Shaping a minibinder against the quinol monooxygenase YgiN

The surface this binder covered on YgiN, a quinol monooxygenase from Seleniivibrio, ran from a helical stretch across a loop and onto a neighboring strand. It combined greasy methionine, phenylalanine and isoleucine side chains with charged aspartates and lysines. The binder, a miniprotein of 88 residues, met it mainly with its second and third helices.

Target sequence: MFIIHVKATLKEGYAEKFLNGLLNVRPDVLKEDGCREYTITILGDQVFCFEIWESDAHLDAHMKQPYMVEFFEKSKDWHEKDIEIKKYEVAQ

Starting binder: RSVVEIHEVGLKDFREKVENVAPKDQAKVIIEGFGLANEISEAIDRLKLVGGDEDPVALEKIKKLKKIKSEARDLIYALIKRMAEEKQ

Folding the sequences together gives this model.
């Protein structure tokens, strides 16, 4: 089990679009096997996602979902900075 | 060694990881790729703080680092695309 913390810094005018894209996929993500948490927040031009996954295999399957791949491709030019991703192992 | 040389090696190593990554490790390599891109961004920011916008040596290093970061980003998204194709 581990935590993923995502911090996205978007170009001016793109933060709400990025937030809405994640909110659109969130119902499907919450149904994925091994998804324990998928919470999205926004502050100015920054969007944050707090995620909890049961295993590396579950995260790998999540990142391979068509809706996630499509969103990453769609949004790749919206970022002011590259996506910051931190991974924290949780003792089980 | 110079910051440019450090990240040139980092990009080469990352490219090799992307080329040789087993399917089960692809998400991990993507996360590592974003880590590399962010390290390069921090190096650029440090050059801007120390040299400012008036030091030609710092500006040339920043230009090279931006190119290295762009190449790292291209590899990240190529791997994401490969992952989508493997679910077929």
């Amino acid at each position: 089990m581990f935590i993923i913390h995502v911090k996205a810094t978007l170009k001016e005018g793109y933060a709400e679009k990025f937030l809405n894209g994640l909110l659109n996929v969130r119902p499907d993500v919450l149904k994925e096997d091994g998804c324990r948490e998928y919470t999205i927040t926004i502050l100015g031009d920054q969007v944050f996602c707090f995620e909890i996954w049961e295993s590396d295999a579950h995260l790998d399957a999540h990142m391979k979902q068509p809706y996630m791949v499509e969103f990453f491709e769609k949004s790749k030019d919206w970022h002011e900075k590259d996506i910051e991703i931190k991974k924290y192992e949780v003792a089980q | 060694r110079s910051v440019v040389e450090i990240h040139e090696v980092g990009l080469k190593d990352f490219r090799e990881k992307v080329e040789n990554v087993a399917p089960k490790d692809q998400a991990k390599v993507i996360i590592e790729g974003f880590g590399l891109a962010n390290e390069i961004s921090e190096a650029i920011d440090r050059l801007k703080l120390v040299g400012g916008d008036e030091d030609p040596v710092a500006l040339e290093k920043i230009k090279k680092l931006k190119k290295i970061k762009s190449e790292a980003r291209d590899l990240i998204y190529a791997l994401i695309k490969r992952m989508a194709e493997e679910k077929q």

All the structures and outcomes described here were computed, and none was measured. Each variant was built on the working design, meaning the best one up to that point, and compared with it.

The first variant made the change Y77N in the binder's third helix, where the tyrosine lay against target F72 and K76. With Y77N, the predicted association deteriorated. The variant could not be placed reliably on the target, but a short, polar asparagine would probably be a poor substitute for a broad aromatic ring.

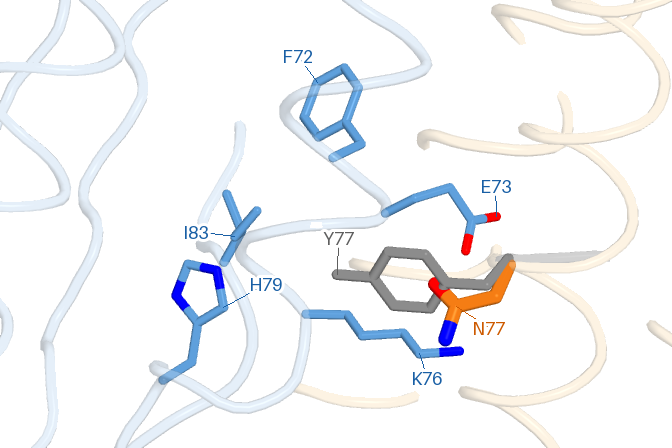
Y77N laid onto the earlier design's pose near target F72 and K76, with the old side chain gray, the new one orange and target residues blue. The close-ups each come from a single predicted structure, whose polar contacts are dashed; a bond that most other predictions lack is treated as absent in the text.

I30L altered a second-helix isoleucine that rested on target M63. Judged against the working design, it diminished predicted binding, and no dependable pose emerged. Leucine matches isoleucine in size but branches farther from the backbone, so shape may have mattered here.

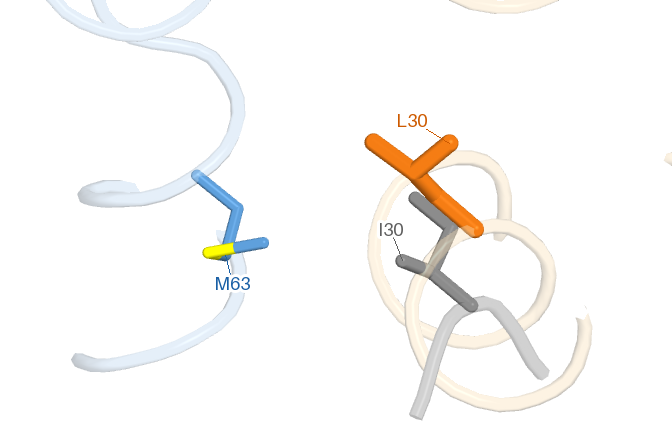
I30L beside target M63.

Q26T and L59K came together. Binder Q26 hydrogen-bonded to target K64, while binder L59, in the third helix, had no consistent partner on the target. Predicted binding worsened and the placement was uncertain. Threonine may have been too short to reach the lysine, though either change could have been responsible.

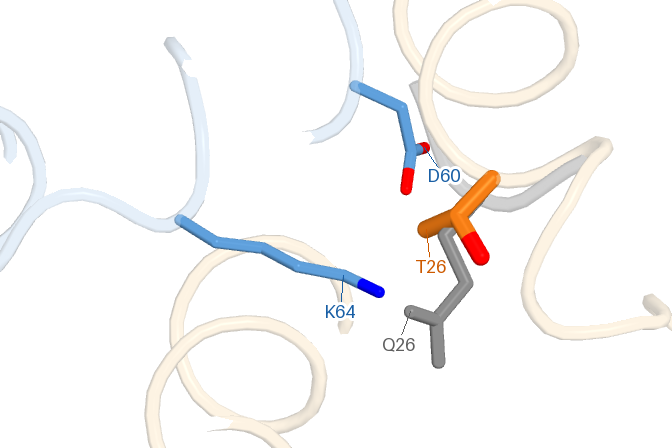
Q26T near target D60 and K64.

I31M and I80L changed a hydrophobic residue on each contacting helix. Binder I31 sat against target I85, and binder I80 against target V69 and F72. With this pair, the modelled association weakened, leaving no trustworthy pose to inspect. Staying hydrophobic was apparently not enough at one or both positions.

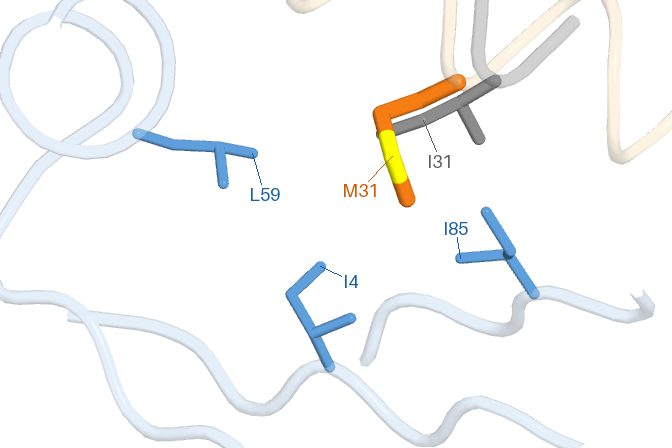
I31M among target I4, L59 and I85.

The next variant combined Q26E and K28N, early in the second helix. The glutamine had its hydrogen bond to target K64, and the lysine had no lasting contact. Compared with the working design, the pair improved predicted binding, and both changes were kept. Binder E26 formed a salt bridge with target K64 and a backbone hydrogen bond to target D60, despite sharing that aspartate's charge. Binder N28 hydrogen-bonded to target K87. Either new partner for a target lysine could have helped.

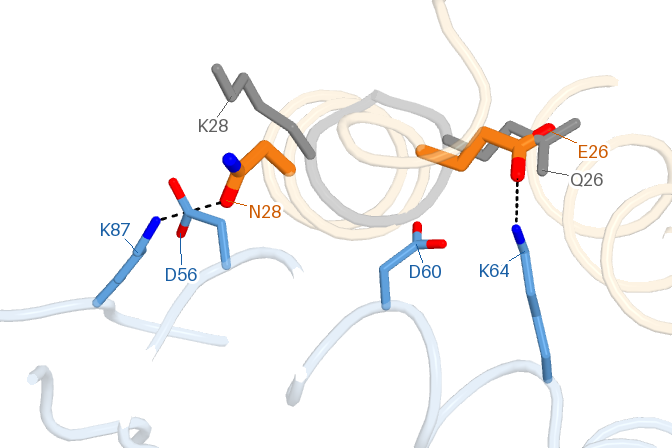
Q26E and K28N with target D56, D60, K64 and K87.

K24N replaced a nearby binder lysine that only grazed target D56 and D60. Computed binding improved, and N24 joined the working design. The asparagine brushed the same aspartates and target K64, contacts too faint to explain the gain.

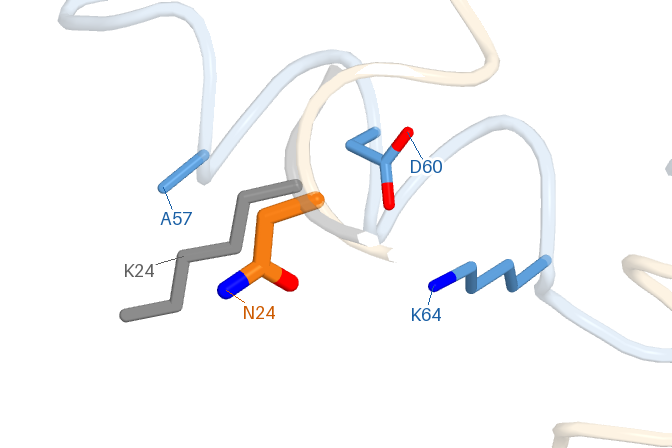
K24N near target A57, D60 and K64.

A27R and I31Q changed successive turns of the second helix. Binder A27 nestled against target L59, D60 and M63, with a backbone hydrogen bond to D60, while binder I31 met target I85. With both changes, the predicted association deteriorated sharply, and no reliable pose was found. Arginine may have crowded the alanine's niche, and glutamine may have suited the greasy isoleucine poorly, but their effects could not be separated.

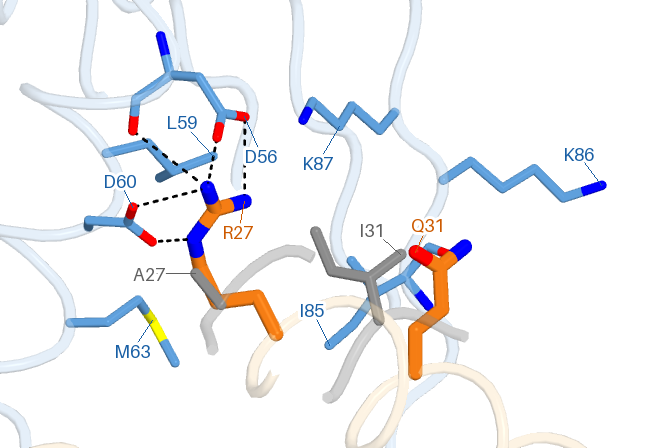
A27R and I31Q facing target L59, D60, M63 and I85.

N24P replaced the binder asparagine that skimmed target D56, D60 and K64. Relative to the working design, it greatly diminished predicted binding and left the pose in doubt. Proline restricts the backbone and lacks an amide hydrogen, and directly after binder P23 it may have distorted the start of the helix.

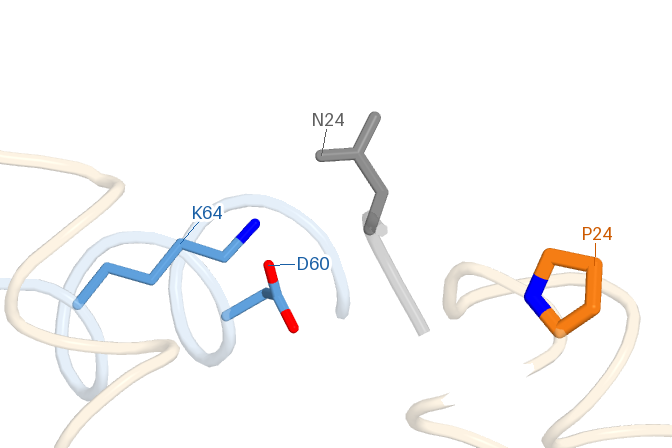
N24P laid onto the earlier design's pose beside target D60 and K64.

I80F and K87I were paired toward the binder's C terminus. Binder I80 touched target F72, and binder K87, in the loop after the third helix, touched target P66. Modelled binding worsened. F80 reached target M63 as well as F72, and I87 met target K64, P66 and V69, while binder A84 lost its contact with V69. Touching more of the target apparently did not amount to a better fit.

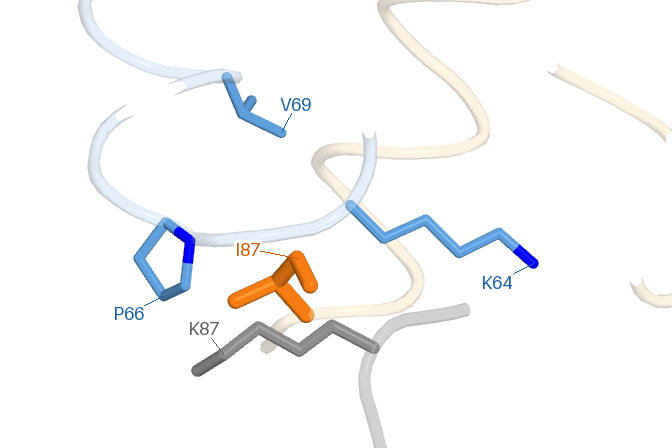
Binder change K87I against target K64, P66 and V69.

N28K restored the starting lysine where the binder's asparagine now hydrogen-bonded to target D56 and K87. With N28K, the computed association weakened. The lysine made only glancing contact with D56, so the likely costs were the lost hydrogen bonds and a positive charge near target K87.

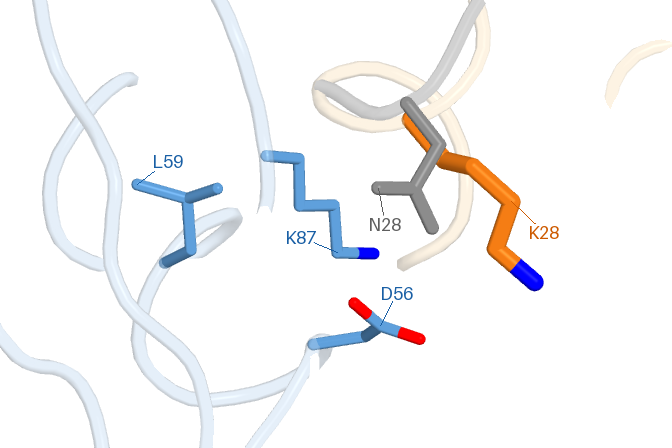
N28K near target D56, L59 and K87.

P23N changed a second-helix proline whose backbone hydrogen-bonded to target K64. Set against the working design, it made about no difference to predicted binding, and the proline stayed. N23 only brushed target D60 and K64, which suggested that the bond was dispensable in this setting.

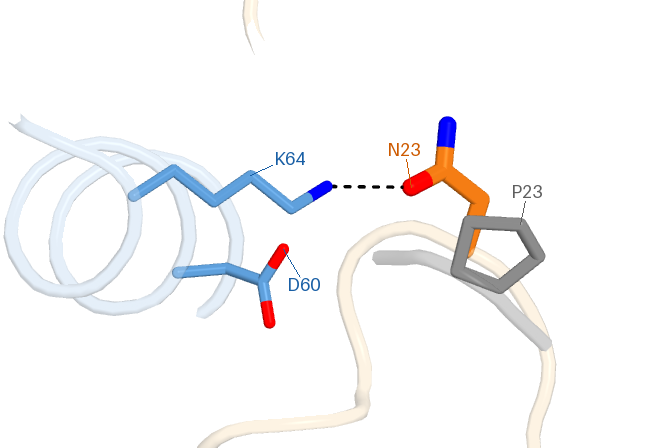
P23N beside target D60 and K64.

I31V trimmed one carbon from the binder isoleucine lying on target I85. Predicted binding worsened greatly. Valine still touched I85, so the contacts alone did not account for the drop, though a snug fit against the strand may have required isoleucine's full length.

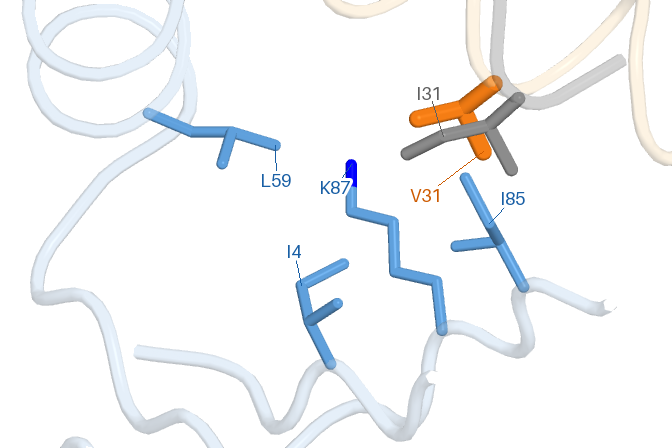
I31V among target I4, L59, I85 and K87.

A84G removed a methyl group that rested on target V69, late in the binder's third helix. With A84G, the predicted association improved, and the change was carried forward. Glycine scarcely reached V69, and binder A27 and I30 lost their packing against target M63. These losses did not explain the gain, although the smaller residue may have let the helices settle differently.

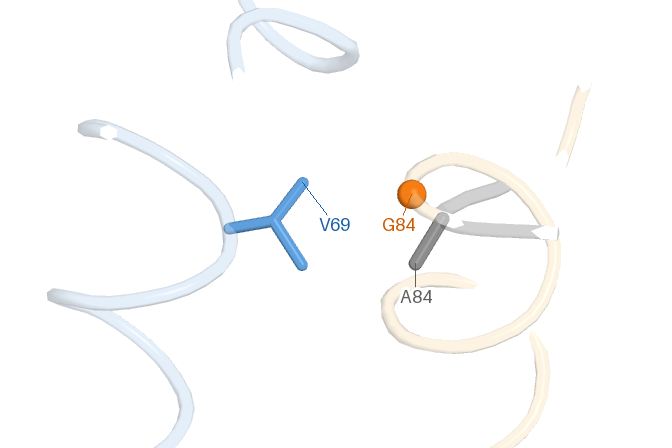
A84G beside target V69.

N24P was then tried in the design carrying G84, where binder N24 leaned on target A57. Against this working design, it sharply diminished modelled binding. Proline contacted target A57 and D60, binder A27 and I30 regained target M63, and binder K87 met target P66. However, the hydrogen bonds from binder P23 to target K64 and from binder N28 to target D56 disappeared, and binder D25 no longer sat near the like-charged D56. The pattern suggested an unfavorable shift at the start of the helix.

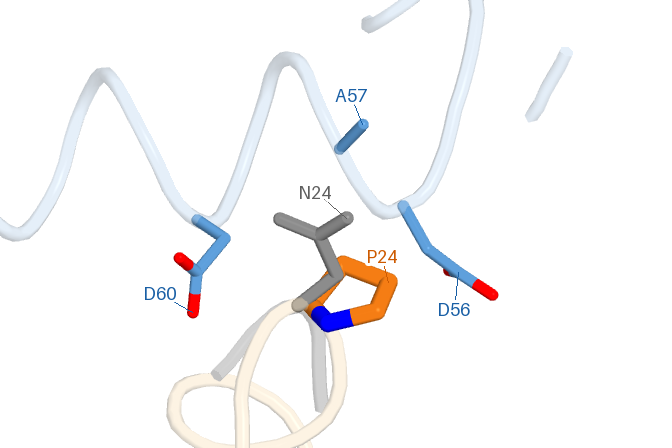
N24P with target D56, A57 and D60.

N28K also returned in this background, again replacing an asparagine bonded to target D56 and K87. Computed binding worsened. This time the lysine formed a salt bridge with D56, binder A27 and I30 regained target M63, and binder K81 met target E73. Binder N24 lost target A57, and binder D25 was no longer close to D56. Even a salt bridge seemed unable to replace a neutral amide that could bond to both an acid and a base.

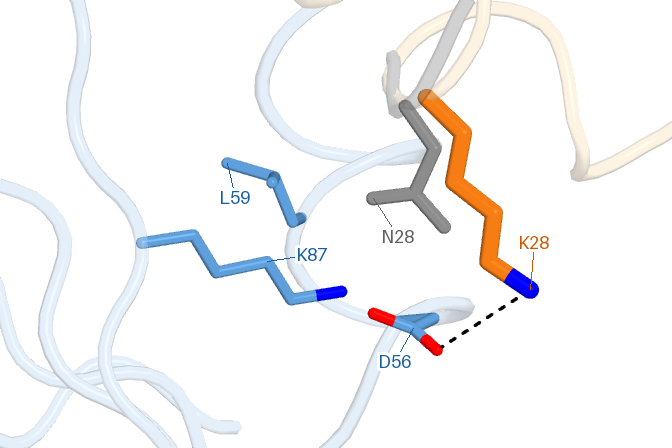
N28K alongside target D56, L59 and K87.

I30V arrived with K69R. Binder I30 now only grazed target M63, while binder K69, in the third helix, formed a salt bridge with target D82. With these changes, the modelled association improved, and both were kept. V30 and binder A27 settled against M63, and binder D25 no longer lay near the like charge of target D56. R69 hardly reached D82, and binder R73 lost its packing there but kept a salt bridge. A closer fit around M63 may have outweighed those losses, though neither change was tested alone.

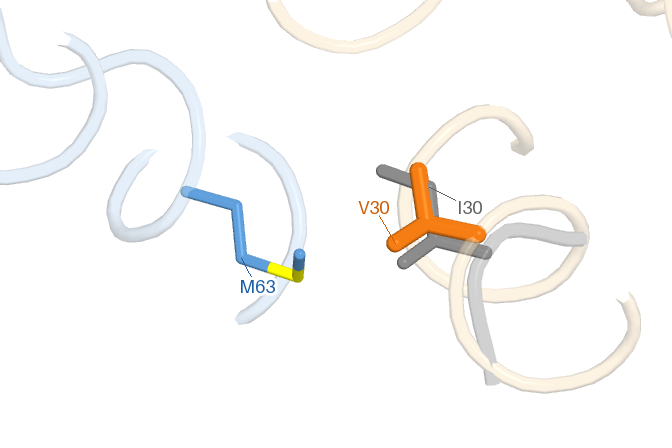
I30V beside target M63.

K81Y replaced a third-helix lysine in marginal contact with target E73. Compared with the working design, it greatly diminished predicted binding. Tyrosine touched E73 just as lightly, and binder D25 again approached target D56. Losing a positive charge near the glutamate may have hurt, but the contacts did little to explain so large an effect.

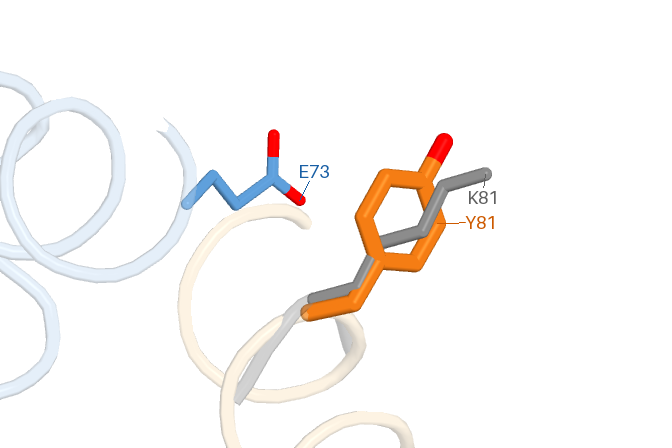
K81Y near target E73.

Another variant paired N24P with V50K, both in the second helix. Binder N24 lightly touched target D56, D60 and K64, and binder V50 had no persistent target contact. Predicted binding worsened greatly. P24 rested on target A57, while K50 found no steady partner. Proline was the likelier cause, given its earlier results alone.

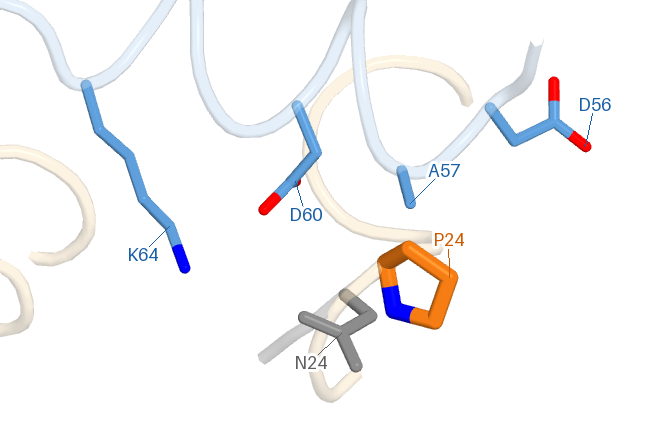
N24P near target D56, A57, D60 and K64.

The best design overall carried K24N, Q26E, K28N, I30V, K69R and A84G. Its predicted binding was far better than that of the starting binder, and its interface was modelled with confidence.

Final binder: RSVVEIHEVGLKDFREKVENVAPNDEANVVIEGFGLANEISEAIDRLKLVGGDEDPVALEKIKKLKKIRSEARDLIYALIKRMGEEKQ

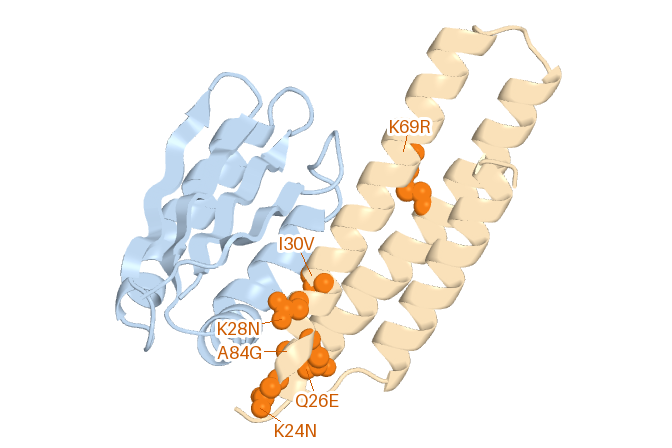
The whole final complex, with the target pale blue, the binder pale orange and the side chains that differ from the start as orange spheres.

Taken together, the predictions favored a closely fitted hydrophobic center. On the binder's second helix, that meant a small A27 against target L59, D60 and M63, a beta-branched residue at 30 on M63, isoleucine at 31 on target I85, and F34 across target I83 and I85. On the third helix, it meant aromatic Y77 on target K76, I80 on target F72, M83 on target M63 and K64, and glycine at 84.

Around that center, the favored design had asparagine at binder positions 24 and 28, the latter bonding to target K87, and kept lysine at 81 near target E73. Acidic binder E26 and E86 paired with target K64, binder R73 paired with target D82, and binder N38 bonded to the backbone of target I83. Binder F34, N38, R73, M83 and E86 were never varied, so their roles rested on modelled contacts alone.

The predictions most strongly disfavored proline at binder position 24, valine at 31, tyrosine at 81, and the combination of arginine at 27 with glutamine at 31. They also argued against lysine at 28, leucine at 30 and asparagine at 77, and against judging a change simply by how much of the target it touched.